# Substitutions in a minibinder against an HD domain-containing protein

The surface this binder covers, on an HD domain-containing protein from Luteolibacter ambystomatis, is a mostly helical patch of hydrophobic side chains bordered by lysines and other polar residues. The binder is a helical protein of 65 residues.

Target sequence: MAATAHRGQFLKRTKIPYIVHCIGVASAVHVAFGCQDPEVIAAAIMHHLIEKTKVSKESIHRKFGARVALIIDVLTKPEERRASTLYWERLTASTWESRLVKMADALDHLVSPAARLVERIPTGNKALALAFSSEPVIQRAKQILSARLDYTALQVKQRHEKRAKTSKKQIGLH

Starting binder: MEELIKKLAKVLTPKMAEMFRDVLEEIREERKKAKNEEQKEHYESVEEILEALIEAYEERKKEEQ

Predicted complex (target, then binder):
């Protein structure tokens, strides 16, 4: 009994959706968008990985320095829902590094197998709007995220067309 | 997952690997204070990822020597 449980548990924690998302965001920054900046990648890893821990922003500042700490700070959502406008205004005013990581966050939510796509499209479009500057990685992220949003919109449209079969059945069409 | 962790480890500098080790130690200390099984498992998940990232960095470092 115990041996069977151990055989199935290696790397099982890396399949938890929260952990998959943490690695997915960092992977999108590095692999998809082509960013090789280690501080940006560290910020992407750390922001989600420590979110539900007691690791403080001050600890991050001491360990990783001001640049990483600033990126993590800008990405931290306010506790109140009505503060959402300020969050996006802060991101819009922030550095390209923070905007890139947010675009990666949005992309990973759209590509996740467990994604609720209708709920993710509005956030994806807000993240796409952060792509207003000329950095090559921002422009690459813009192309990739835009294409994924277009694809996602088509998927949602096709699902809605299938649901419309009840009303078409009632009027006797095909 | 392991392949993605290896790719991420390739961008780490020695200073950043040290910083990730410091975070790992802080997480290990917080796990000792965990009050329930759910909290303990969450910290273990964070530790597993940090350990895998650091291990991948160390393996790359050996190959460069």
């Amino acid at each position: 009994m115990a041996a069977t449980a151990h055989r199935g548990q290696f790397l099982k924690r890396t399949k938890i959706p929260y952990i998959v998302h943490c690695i997915g965001v960092a992977s999108a920054v590095h692999v998809a968008f082509g960013c090789q900046d280690p501080e940006v990648i560290a910020a992407a890893i750390m922001h989600h990985l420590i979110e539900k821990t007691k690791v403080s922003k001050e600890s991050i500042h001491r360990k990783f320095g001001a640049r990483v700490a600033l990126i993590i700070d800008v990405l931290t959502k306010p506790e109140e829902r009505r503060a959402s406008t300020l969050y996006w205004e802060r991101l819009t005013a922030s550095t390209w590094e923070s905007r890139l990581v947010k675009m990666a966050d949005a992309l990973d939510h759209l590509v996740s197998p467990a994604a609720r796509l209708v709920e993710r499209i509005p956030t994806g479009n807000k993240a796409l709007a952060l792509a207003f500057s000329s950095e090559p990685v921002i422009q690459r992220a813009k192309q990739i995220l835009s294409a994924r949003l277009d694809y996602t919109a088509l998927q949602v449209k096709q699902r809605h067309e299938k649901r419309a079969k009840t009303s078409k059945k009632q009027i006797g069409l095909h | 997952m392991e392949e993605l962790i290896k790719k991420l480890a390739k961008v780490l500098t020695p200073k950043m690997a040290e910083m990730f080790r410091d975070v790992l130690e802080e997480i290990r200390e917080e796990r000792k204070k965990a009050k329930n099984e759910e909290q303990k498992e969450h910290y273990e998940s964070v530790e597993e990822i940090l350990e895998a990232l650091i291990e991948a960095y160390e393996e790359r470092k050996k190959e460069e020597q």

Every structure and outcome here is a computed prediction, with no binding measurements behind it.

At the start, binder helix 1 lies along target I23, A26 and H30. Helix 2 covers target A42, I45, M46, K63 and F64, while helix 3 meets target Y18, I19 and L49. Each trial modifies the incumbent, meaning the best design so far, and is judged against it. Substitutions always refer to the binder.

## Trial 1: D22E

So here's the deal with the D22E variant: it is predicted to bind the target worse. Binder D22, in helix 2, rests against target K63. Glutamate keeps the charge and adds one methylene, yet the variant cannot be placed on the target with confidence, so there are no new contacts to explain the loss. The starting design stays.

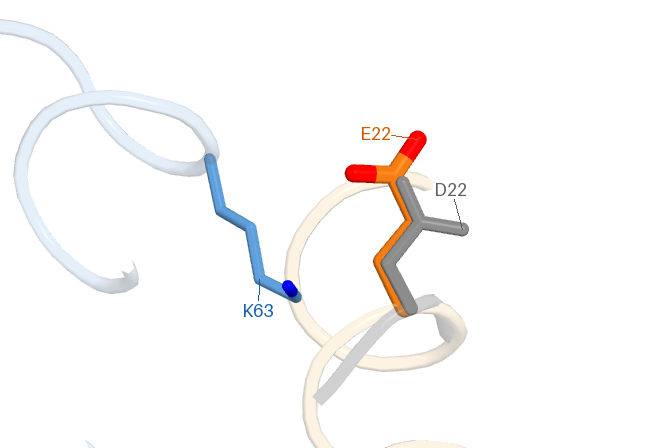
D22E beside target K63, with the old side chain in gray, the new one in orange and target residues in blue. In every panel, a dashed line is a polar contact in that particular model; some don't hold up in repeat predictions, and the text doesn't count them.

## Trial 2: M19I and H42D

The interface after M19I and H42D is predicted to be far more stable. In helix 2, isoleucine keeps methionine's contacts with target K63 and F64. In helix 3, histidine lies against target Y18 and K52; aspartate gives up Y18, keeps K52 and forms a salt bridge with target K15.

An acid plausibly suits this lysine-rich edge, but neither substitution is tested alone, so the credit is shared. Both carry forward.

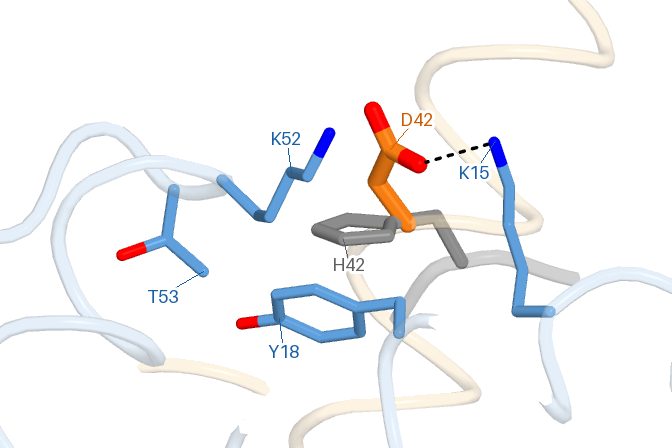
H42D with target K15, Y18, K52 and T53.

## Trial 3: L8I

L8I yields a binder expected to grip the target less firmly than the incumbent. Leucine, in helix 1, touches target I23 and A26, whereas isoleucine holds only A26. Branching closer to the backbone probably costs some reach and makes a poorer helix residue. Binder Y43 also loses a hydrogen bond to the backbone of target K54. L8 stays.

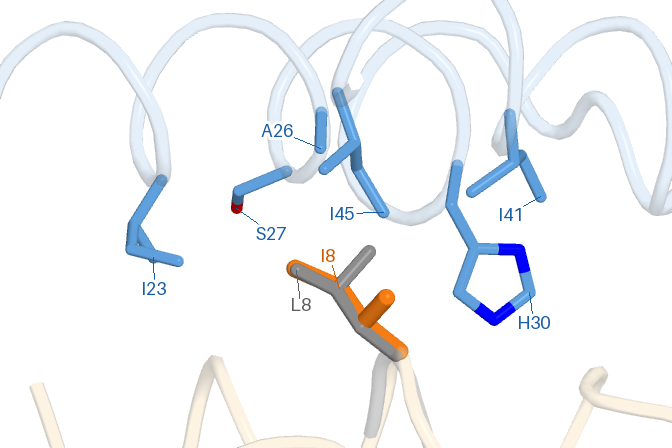
L8I among target I23, A26, S27, H30, I41 and I45.

## Trial 4: F20L and E41H

Should F20L and E41H be made, recognition of the target is predicted to deteriorate sharply. Binder F20, in helix 2, sits among target A42, I45, M46 and F64, while binder E41, in helix 3, only grazes target T14 and K15. The variant has no reliable modelled placement. Losing the well-packed ring is a natural suspect, but this trial cannot divide the blame. Neither change is kept.

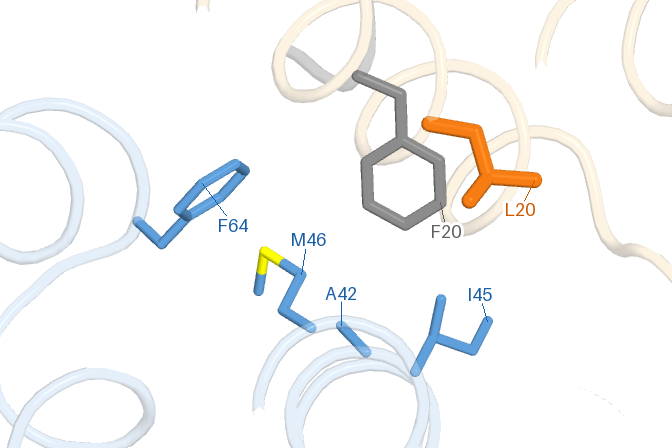
F20L with target A42, I45, M46 and F64.

## Trial 5: I19G

Here's the deal with I19G: it is predicted to bind better. Binder I19 leans on target K63 and F64, and glycine hardly reaches either. Several contacts elsewhere disappear too, including binder V46 with target T53. Glycine also tends to destabilize helices, so neither contacts nor simple chemistry explain the gain. A side chain here seems dispensable, and G19 joins the incumbent.

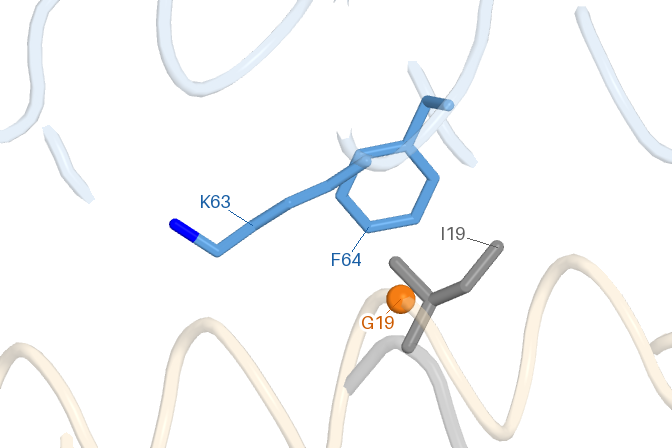
I19G next to target K63 and F64.

## Trial 6: F20L

The modelled interface after F20L alone is less stable. Leucine keeps target M46 and F64 but loses the ring's contacts with target A42 and I45. It probably leaves this hydrophobic hollow underfilled. That fits the earlier paired result, although the incumbent has changed since then. F20 stays.

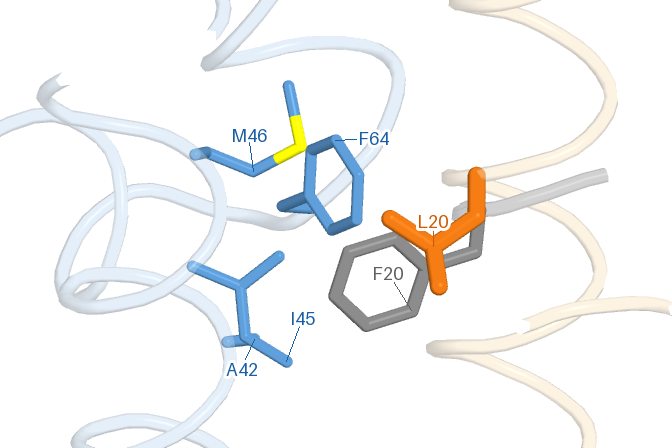
F20L, made alone, with target A42, I45, M46 and F64.

## Trial 7: F20M

F20M yields a binder predicted to hold on about as firmly as the incumbent. Methionine loses target A42, as leucine does, but keeps I45 along with M46 and F64. Binder L50 also picks up target M46. Together, the variants suggest that reaching across the hollow matters more than being aromatic. With no gain, F20 remains.

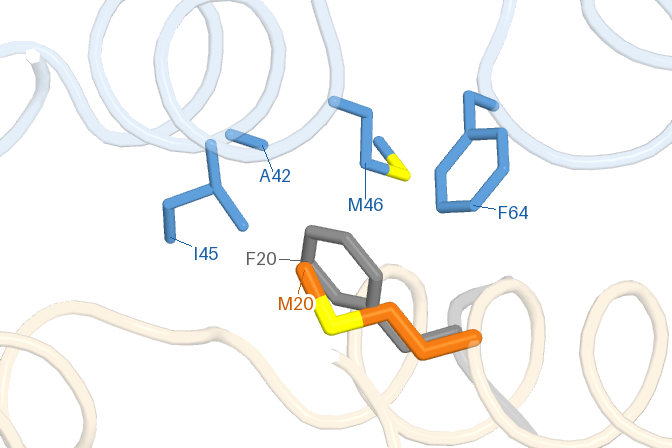
F20M with target A42, I45, M46 and F64.

## Trial 8: V23L

With V23L, recognition is expected to continue essentially unaltered. Valine, in helix 2, touches target K63 and F64. The longer leucine keeps F64 and trades K63 for target M46 and V55. Meanwhile binder I27 loses target V55 and binder L8 loses target I23, so the extra bulk seems to redistribute packing without improving it. V23 stays.

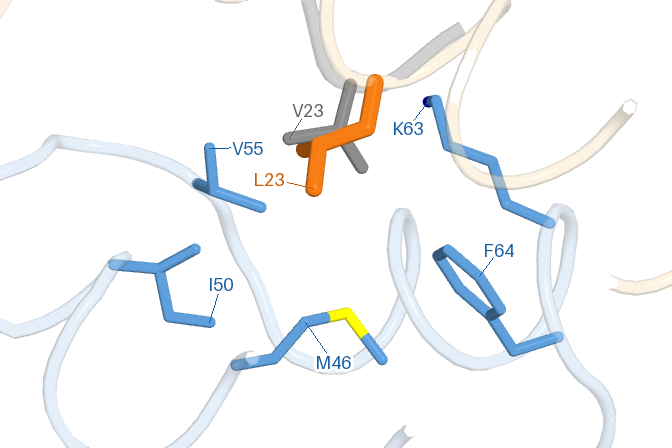
V23L amid target M46, I50, V55, K63 and F64.

## Trial 9: K7R and V23P

The story with K7R and V23P is that predicted binding is far worse. In helix 1, lysine only brushes target H30 and V31, while arginine settles against V31. Proline replaces valine's contacts with target K63 and F64 with one to target M46. Salt bridges from binder E26 to target K63 and from binder D42 to target K15 vanish, though binder D22 gains one with K63.

Proline lacks the backbone NH that a helix needs, making it the likelier culprit, but it is not tested alone. Both changes are dropped.

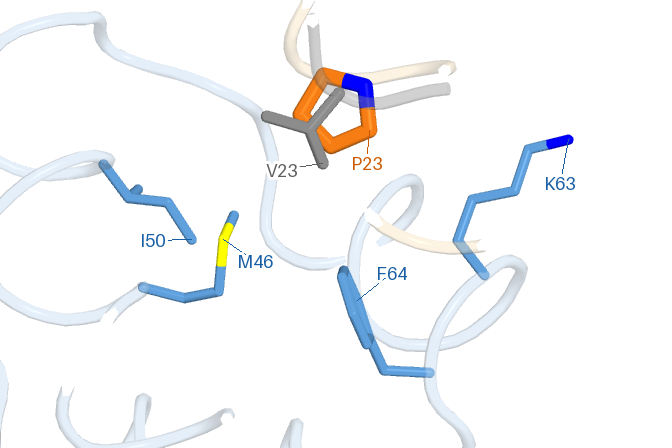
V23P with target M46, I50, K63 and F64.

## Trial 10: M16K

The interface after M16K is plausibly as stable as before, going by the prediction. Methionine, early in helix 2, touches target E39 and F64. Lysine keeps both and adds contact with target A42, a salt bridge to E39 and a hydrogen bond to the F64 backbone. The cost of pulling charged groups out of water may cancel these gains, and binder V11 loses target H30. M16 stays.

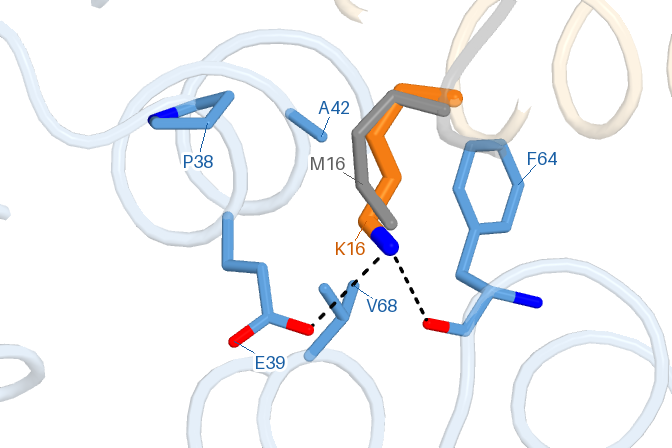
M16K with target P38, E39, A42, F64 and V68.

## Trial 11: E48L

E48L gives a binder whose predicted grip roughly matches the incumbent's. At this helix 3 position, glutamate and leucine both just skim target I19. A hydrophobic side chain probably gains little when it buries so little surface. E48 is retained.

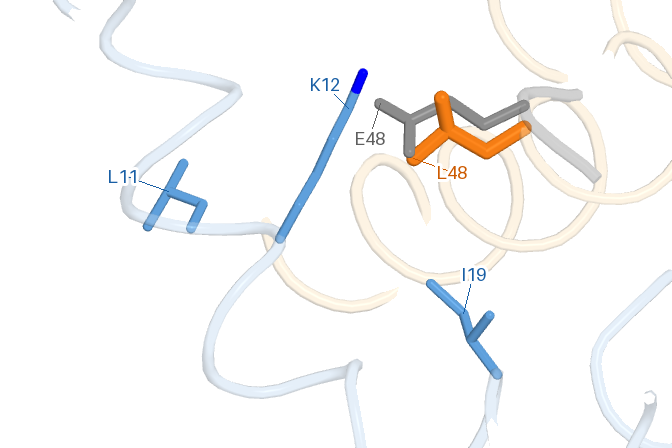
E48L near target L11, K12 and I19.

## Trial 12: E48P

Should E48P be made, recognition is expected to deteriorate. Proline loses even the glancing contact with target I19. Farther away, binder V11 loses target P38, binder V23 loses target K63, and binder D42 loses its salt bridge to target K15. Since leucine is tolerated here, distortion of helix 3 is a likelier cause than the missing charge. E48 stays.

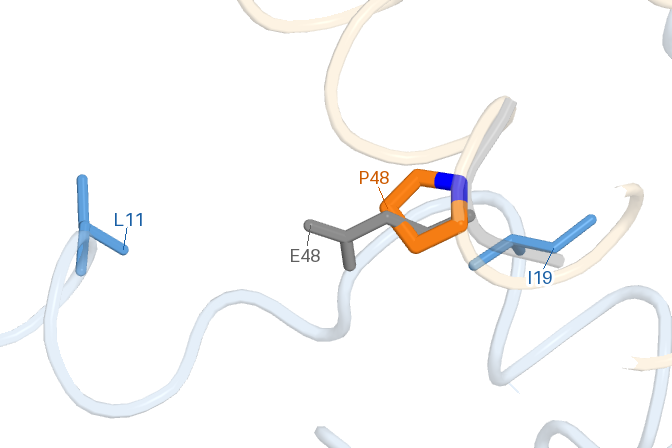
E48P near target L11 and I19.

## Trial 13: E37Q

As for the E37Q variant, it is predicted to bind about the same. Neither the acid nor the amide at this helix 3 position keeps a lasting contact with the target, which probably explains the indifference. Binder E41 gains a contact with target K12, to no evident benefit. The incumbent stands.

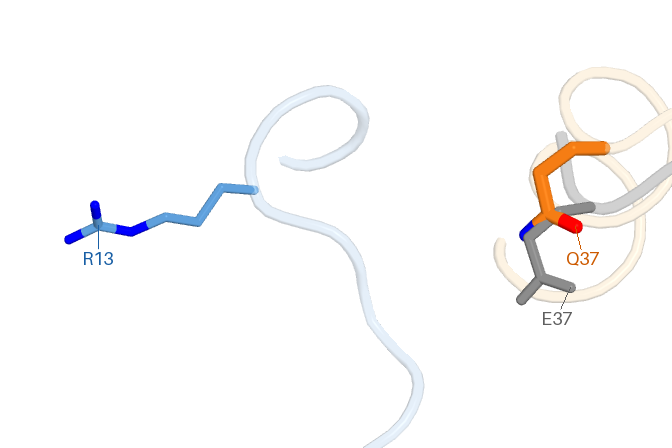
E37Q shown with target R13.

## Trial 14: E38Q

After E38Q, the computed interface is about as stable as before. Glutamate, also in helix 3, just reaches target K15, while glutamine makes no persistent contact. Binder D42 loses its salt bridge to K15 as well, suggesting that this particular pairing is not essential. E38 stays.

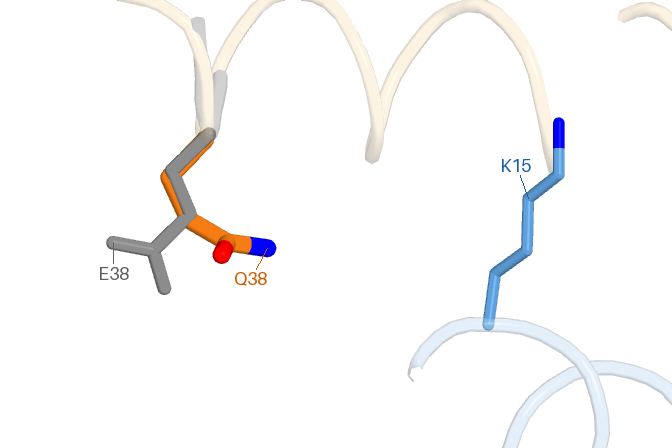
E38Q beside target K15.

## Trial 15: I49L

I49L yields a binder predicted to grip more firmly than the incumbent. Isoleucine, in helix 3, contacts target I19, I23 and L49. Leucine keeps the first two and exchanges target L49 for target C22 and I45. Binder V23 now meets target L49, and binder D42 switches its salt bridge from target K15 to K52.

Leucine branches farther from the backbone, which may seat it better in this hydrophobic patch, and it also favors helices. I49L carries forward.

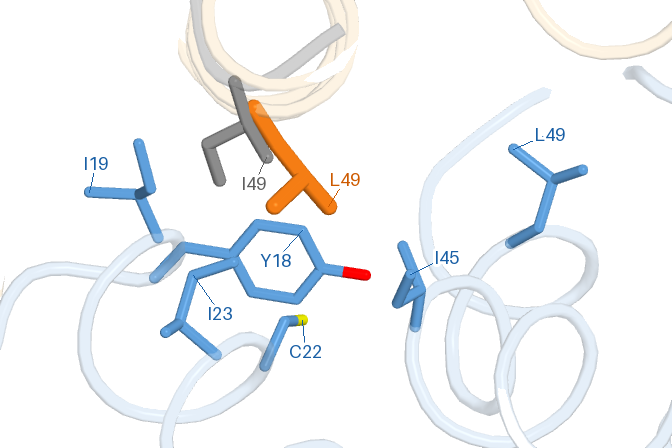
I49L among target Y18, I19, C22, I23, I45 and L49.

## Trial 16: I27M and E41Y

With I27M and E41Y, predicted recognition is essentially unchanged. In helix 2, isoleucine touches target T53 and V55, whereas methionine keeps only T53. Binder position 41 has no sustained target contact as either glutamate or tyrosine. Binder V46 shifts from target T53 to target L49, so the result may reflect an even exchange of packing. Neither substitution is kept.

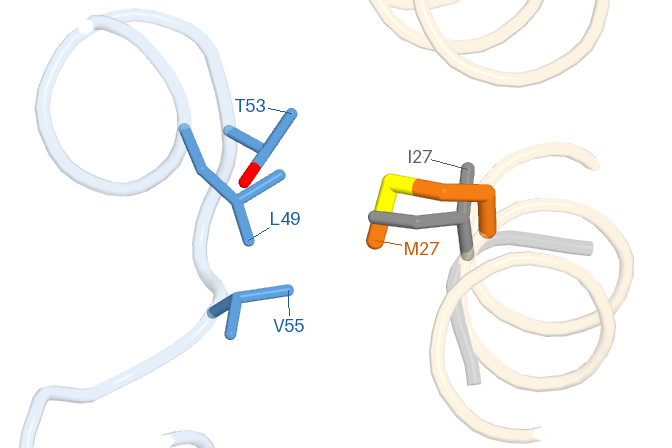
I27M with target L49, T53 and V55.

## The final design

The best design overall comes from trial 15 and carries M19G, H42D and I49L relative to the start. It is predicted to bind far better than the starting design, and its interface is modelled with confidence.

Final binder: MEELIKKLAKVLTPKMAEGFRDVLEEIREERKKAKNEEQKEDYESVEELLEALIEAYEERKKEEQ

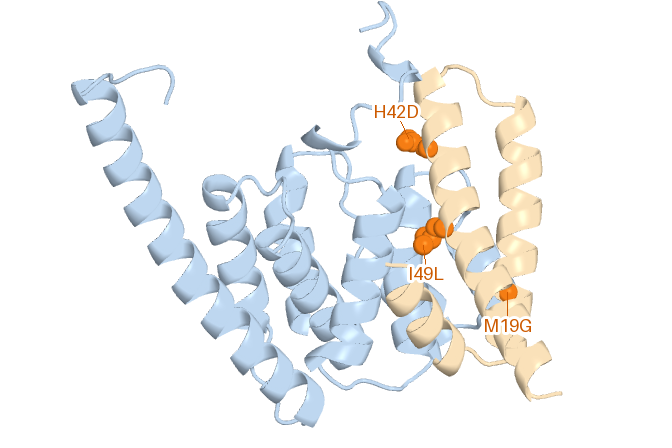
The whole final complex, with the target in pale blue, the binder in pale orange and side chains that differ from the start as orange spheres.

## What this target wants from a binder

The predictions favor hydrophobic side chains of the right shape at three binder positions. Position 20 needs reach across target I45, M46 and F64, which phenylalanine or methionine supplies. Leucine beats isoleucine both at position 8, against target I23 and A26, and at position 49, against target I19, C22, I23 and I45. Nearby, position 23 accepts valine or leucine, and position 19 does better as glycine than as isoleucine.

Around that core, the favored design sets acids against target lysines. Binder E26 pairs with target K63, and binder D42 with target K52, although D42's benefit is never isolated. Binder position 22 prefers aspartate to glutamate.

The predictions argue against leucine at position 20 and against proline within the contacting helices, directly at position 48 and probably at 23. They show no reward for an added salt bridge at position 16, or for the neutral and hydrophobic replacements tried at peripheral positions 37, 38 and 48.